The target was a bacterial DUF1292 domain-containing protein.

Target sequence: MANENKKFVLCIENKDCDDLEIRKVYLVVPDLESEADGYLRIIDESGEDYLYPNSYFIPLQLSDEIKEVLSVSK

Starting antibody Fv, numbered sequentially along each chain: VH: QVQLVQSGAEVKKPGSSVKVSCKASGYDFDYHSISWVRQAPGQGLEYLGIIIPIADDTNYNEKFKGRVTITADKSTSTAYMELSSLRSEDTAVYYCARFPSSSRNSEYSVAVWGQGTMVTVSS VL: DVVMTQSPLSLPVTLGQPASISCRSSQSVKKRHGRPPLYWFQQRPGQSPRRLIYEGSTRDSGVPDRFSGSGSGTDFTLKISRVEAEDVGVYYCMQAVGKLRTFGQGTKLEIK

Folding the sequences together gives this model.
């Protein structure tokens, strides 16, 4: 149920990436093939999922409360 | 195979509302946005708005703000677009579509449009 | 406030000849890791639109290689190397600007 498998990352790099903002938290879309190639699939500011180098992000370990807040729209 | 199947045509009176459904199959509905686009007879494509189902995150074309509501039901993999206070100029075919912008060929890169829903607004 | 302007709006072409459709953005098209969020759609008569090109130049699955997209900044082009009868329809460019999507006016391609 709910938030158990959702992964969030903090953006630390956005060079030539107009739909990423530094220090903003993004939801990771599961994509094992791309992760094996060094990319994360991120729902960026465009609302579409895009592949970015995984080095642009730091994984976050978040409480279920925080994950829930991030998963519910404003 | 990725599909978007829309509800049937509607005839509405001015001032009423219409709610069009868009049922998705063949992909993980929760993680991929759905956009709504309309086309008046003989006219071009006009963007209405978008929803990202997992976050229940929406954005609307300012032209339609206050009249359009886009929702998603993750349990049925169905998106909805409701347009209120209908006018004759709202007569159009309404499409749902997904436009993944991936740089890789993967199951996440498949673009598809629904078959369209004709909404006719007349007295 | 981004405006997408297509030219020409009407494009009669002799069968087997090349065709070229221009799409100009009022502002430089944004990049996503070096790739523009620029799309081309084809709408055959009586049908739903179909995506041809995404990321400015990447063909969608099942799109014939006679279709190609190019361009950067404000200027983008869709080319058809040899027009076939099945290519009749209206072609639209689109740009994603954040969560906003902006279409060009369309280019009607006809066989003359």

All structures and binding outcomes came from computed models of the complex, not from measurement.

## Trial 1: heavy-chain S103D

The predicted effect of heavy-chain S103D on binding was neutral. In CDR-H3, serine had made no steady contact, whereas aspartate formed a salt bridge with target Arg41 and packed against Leu51. Losses elsewhere, including the bridge from light-chain Arg32 to target Asp44, may have offset this gain.

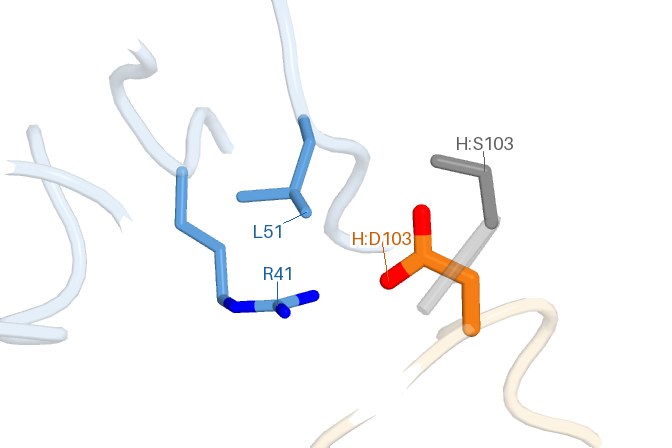
Heavy-chain S103D, with the old side chain gray, the new one orange, and target Arg41 and Leu51 blue. These views use one predicted model apiece and draw its polar contacts as dashes; the text counts only contacts that most of the models share.

## Trial 2: heavy-chain S33R

Modelling placed heavy-chain S33R below the running best. The CDR-H1 serine had hydrogen-bonded to target Glu48, but arginine could not be positioned reliably. Despite its complementary charge, it may have been too long for the site.

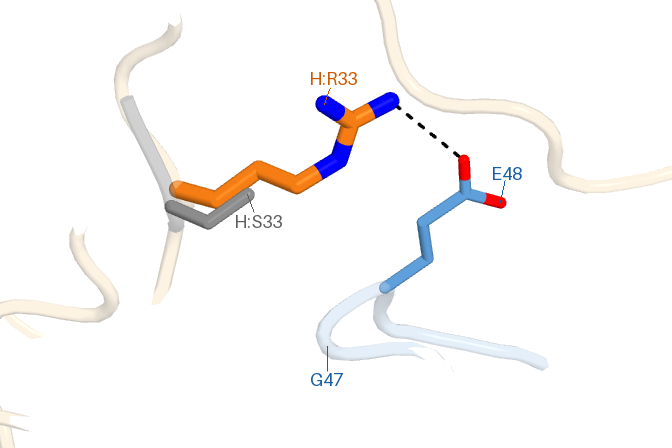
Heavy-chain S33R beside target Gly47 and Glu48.

## Trial 3: light-chain K99R

The binder bearing light-chain K99R was predicted to hold the target as well as the running best. Both basic residues lay against target Gly47 from CDR-L3, so the exchange preserved charge and contact alike.

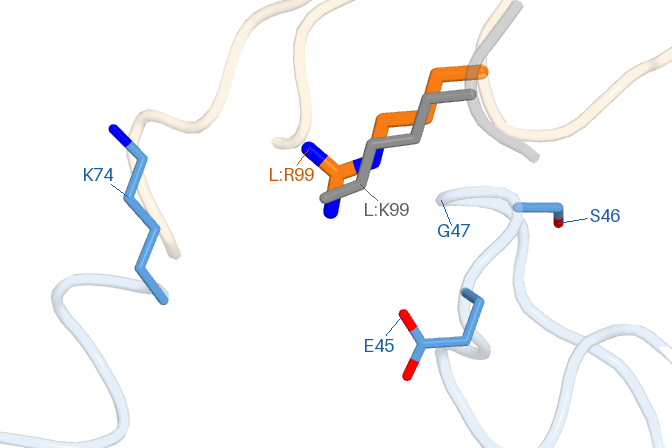
Light-chain K99R near target Glu45, Ser46 and Gly47.

## Trial 4: light-chain K31E

The computed effect of light-chain K31E was neutral. The CDR-L1 lysine had hydrogen-bonded through its backbone to target Asp18, while glutamate kept no steady contact. Neighbouring light-chain Lys30 gained a salt bridge to that aspartate, perhaps compensating.

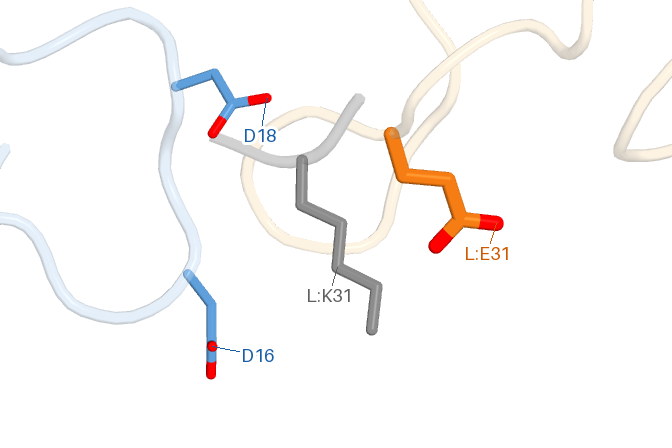
Light-chain K31E with target Asp16 and Asp18.

## Trial 5: heavy-chain S101V

Prediction put heavy-chain S101V level with the running best. Serine and valine both rested against target Tyr50, and the more hydrophobic side chain brought no evident advantage at this CDR-H3 position.

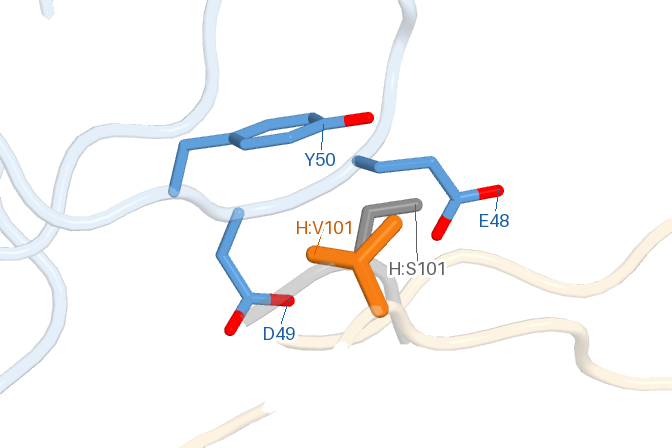
Heavy-chain S101V beside target Glu48, Asp49 and Tyr50.

## Trial 6: heavy-chain I52M and R104Q

With heavy-chain I52M and R104Q, the binder was expected to bind about as well as the running best. In CDR-H2, methionine kept isoleucine's contact with target Ile43 but lost Gly47. In CDR-H3, arginine had bridged to target Asp37 and packed against Ser34 and Leu51; glutamine only grazed that area. The salt bridge thus seemed dispensable, at least in this pairing.

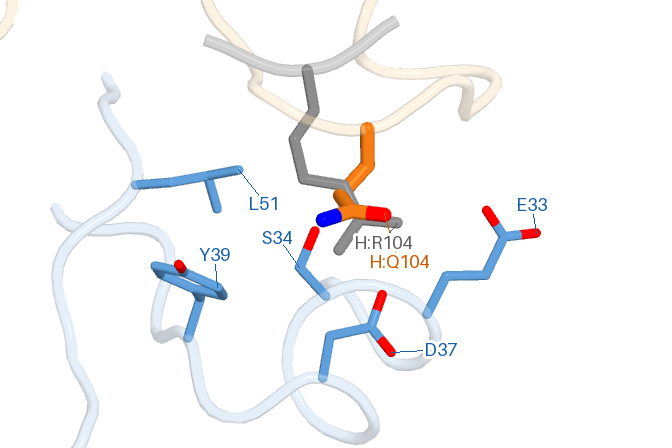
Heavy-chain R104Q near target Ser34, Asp37, Tyr39 and Leu51.

## Trial 7: light-chain R32V

Light-chain R32V had a neutral effect on predicted binding. The CDR-L1 arginine had formed salt bridges with target Asp19 and Asp44, hydrogen-bonded to Ser46 and leaned on Tyr50. Valine simply packed against target Tyr52, suggesting that nonpolar contact could stand in for this polar network.

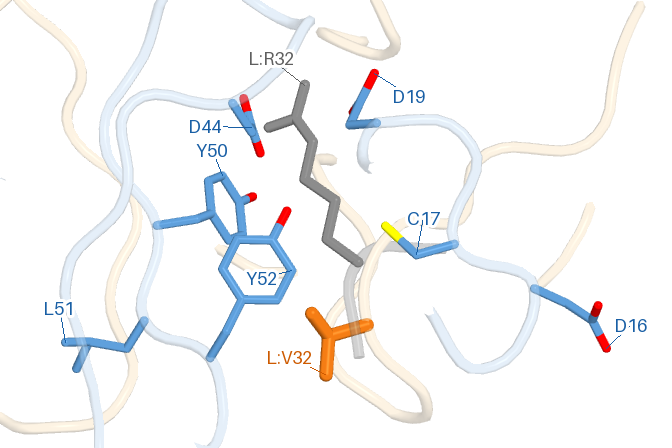
Light-chain R32V among target Asp19, Asp44, Tyr50 and Tyr52.

## Trial 8: light-chain H33F

Modelling placed light-chain H33F above the running best, and it was carried forward. Phenylalanine retained the CDR-L1 histidine's backbone hydrogen bond to target Asp16 and its contacts with Cys17, Tyr52, Pro53 and Tyr56, while adding packing against Asp16 and Tyr50. A larger, nonpolar ring probably suited this tyrosine-rich patch. Nearby, light-chain Arg32 and Arg35 gained hydrogen bonds to target Tyr52 and Tyr50, respectively.

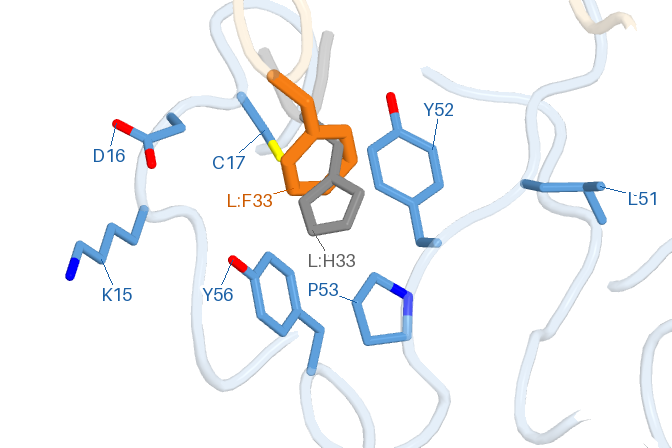
Light-chain H33F with target Asp16, Cys17, Tyr52, Pro53 and Tyr56.

## Trial 9: light-chain F33E

The binder bearing light-chain F33E was predicted to stick far less well than the running best. Glutamate kept neither the ring's packing nor the backbone bond to target Asp16, and adjacent light-chain Arg32 lost its salt bridges. A carboxylate was probably ill suited to an aromatic patch bordered by acidic residues.

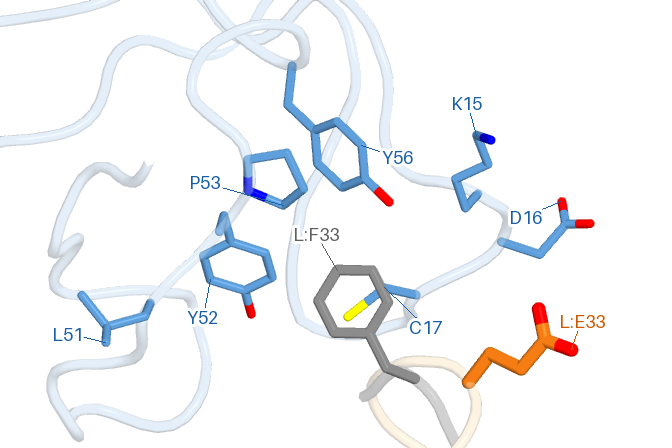
Light-chain F33E with target Asp16, Cys17, Tyr52, Pro53 and Tyr56.

## Trial 10: heavy-chain A55L

The predicted effect of heavy-chain A55L was positive, and it joined the running best. The CDR-H2 alanine had only brushed target residues Ser71 to Ser73. Leucine reached target Leu27 and made a backbone hydrogen bond with Ser73, while heavy-chain Arg104 regained a bridge to target Asp37. Burial of nonpolar surface between the leucines plausibly contributed.

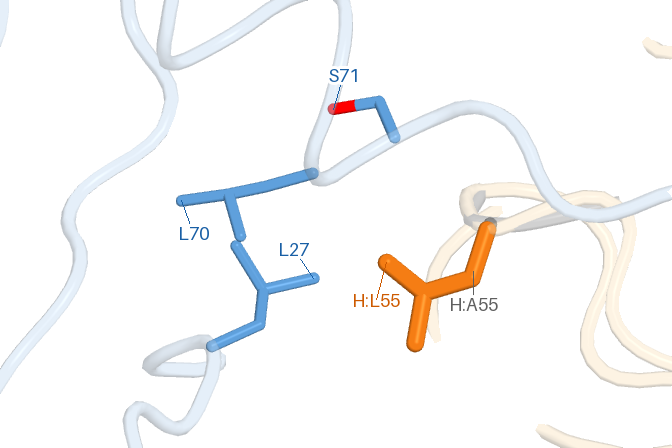
Heavy-chain A55L near target Leu27, Leu70 and Ser71.

## Trial 11: light-chain R32H

Prediction put light-chain R32H below the running best. Histidine gave up the bridges to target Asp19 and Asp44, though it packed against Tyr50 and Tyr52 and bonded to the Leu51 backbone. Meanwhile, light-chain Phe33 lost contact with those tyrosines. Since valine had been tolerated before Phe33 was present, competition between the rings seemed a likelier cause than lost charge alone.

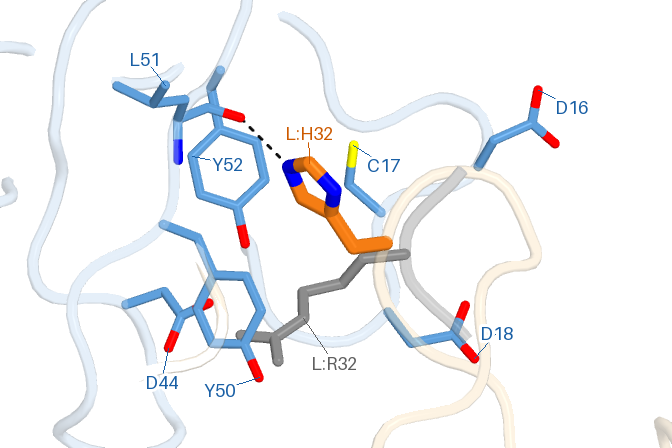
Light-chain R32H beside target Asp44, Tyr50, Leu51 and Tyr52.

## Trial 12: heavy-chain I50H

The binder bearing heavy-chain I50H was expected to bind less well than the running best. The CDR-H2 isoleucine had lightly touched target Ser46 and Glu48, and histidine made no steady contact. These marginal contacts did not explain the decline.

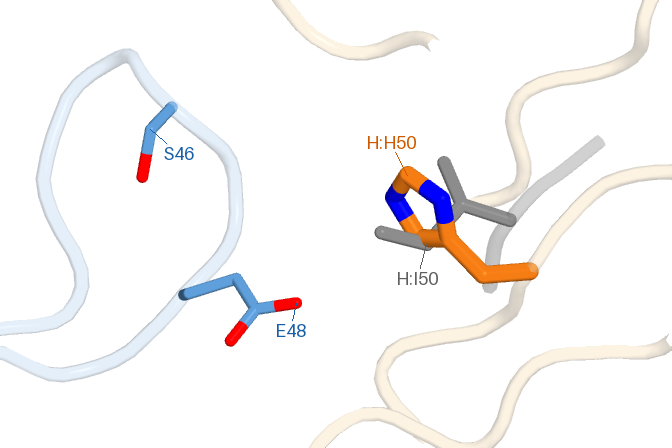
Heavy-chain I50H near target Ser46 and Glu48.

## Trial 13: heavy-chain R104G and light-chain R32N

The computed effect of heavy-chain R104G with light-chain R32N was strongly negative. Glycine lost the contacts with target Asp37 and Leu51. Asparagine traded salt bridges for hydrogen bonds to target Tyr52 and the backbone of Asp18 and Asp19, while light-chain Lys30 and Lys31 lost hold of target Asp18. Removing two positive charges facing an acidic surface may have been costly, but neither mutation's share was isolated.

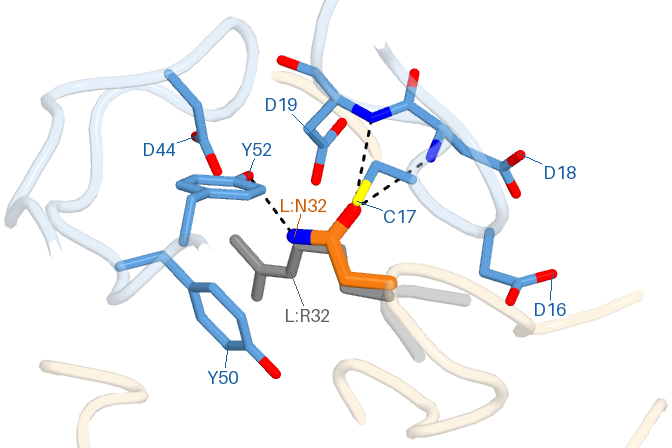
Light-chain R32N among target Asp18, Asp19, Asp44 and Tyr52.

## Trial 14: heavy-chain S109G and light-chain G98K

Modelling placed heavy-chain S109G with light-chain G98K far below the running best. The CDR-H3 position made no steady contact before or after, and the CDR-L3 lysine, like the glycine it replaced, merely skimmed target Ser46. Direct contacts explained little, although adding or removing glycine could have altered either loop's shape.

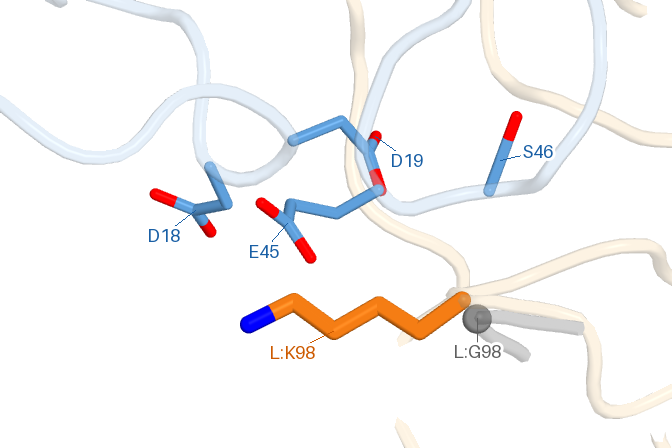
Light-chain G98K near target Asp18, Asp19, Glu45 and Ser46.

## Trial 15: heavy-chain S102R and light-chain P37F

The binder bearing heavy-chain S102R and light-chain P37F was predicted to stick better than the running best, and both mutations were kept. In CDR-H3, arginine only grazed target Arg41, as serine had. In CDR-L1, phenylalanine packed against target Ser46 and Glu48, where proline had made no steady contact. That added packing may have helped, but neither mutation was tried alone.

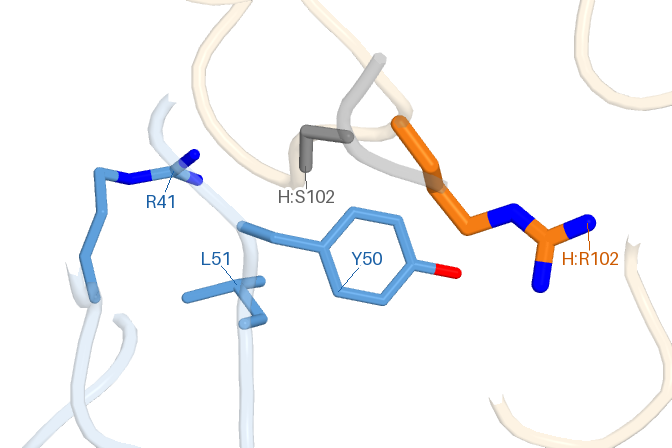
Heavy-chain S102R with target Arg41, Tyr50 and Leu51.

## Trial 16: light-chain K31I

The predicted effect of light-chain K31I was neutral, and lysine stayed. Isoleucine preserved the hydrogen bonds to target Asp18, which ran through the binder's backbone. As with glutamate earlier, side-chain identity appeared to matter little here.

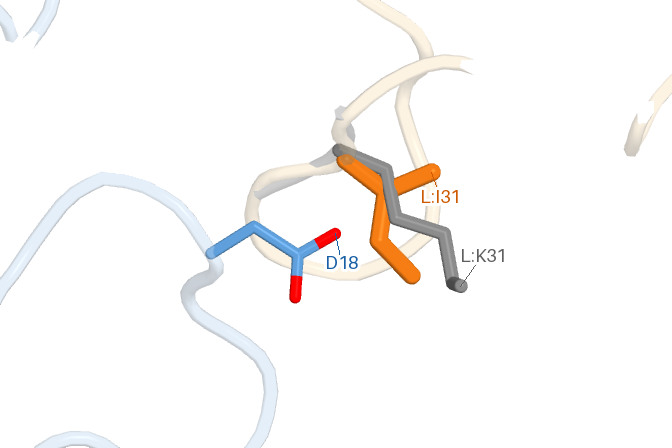
Light-chain K31I beside target Asp18.

## The final design

The best design combined light-chain H33F and P37F with heavy-chain A55L and S102R. It was predicted to bind far better than the start, through a confidently modelled interface.

Final sequence: VH: QVQLVQSGAEVKKPGSSVKVSCKASGYDFDYHSISWVRQAPGQGLEYLGIIIPILDDTNYNEKFKGRVTITADKSTSTAYMELSSLRSEDTAVYYCARFPSRSRNSEYSVAVWGQGTMVTVSS VL: DVVMTQSPLSLPVTLGQPASISCRSSQSVKKRFGRPFLYWFQQRPGQSPRRLIYEGSTRDSGVPDRFSGSGSGTDFTLKISRVEAEDVGVYYCMQAVGKLRTFGQGTKLEIK

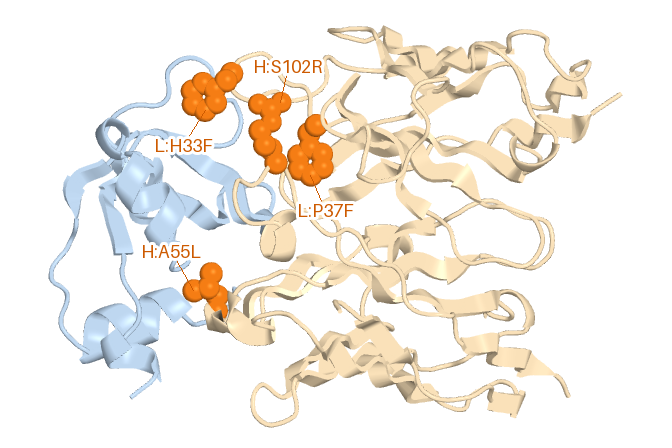
The final complex, with the target pale blue, the binder pale orange and the changed side chains as orange spheres.

## What the target wanted

The predictions favored a nonpolar aromatic ring at light-chain 33, against target Tyr50, Tyr52, Pro53 and Tyr56, and leucine at heavy-chain 55, against target Leu27. They also favored light-chain Phe37 and heavy-chain Arg102 as a pair. Around these, arginines met the target's acids: light-chain Arg32 at Asp19 and Asp44, light-chain Arg101 at Glu48, and heavy-chain Arg104 at Asp37. Salt bridges alone, however, were a poor guide to outcome. Light-chain 31 and 99 and heavy-chain 101 and 103 tolerated the substitutions tried.

The predictions disfavored arginine at heavy-chain 33 and histidine at heavy-chain 50 or light-chain 32. They weighed most heavily against glutamate at light-chain 33 and against two combinations: heavy-chain R104G with light-chain R32N, and heavy-chain S109G with light-chain G98K.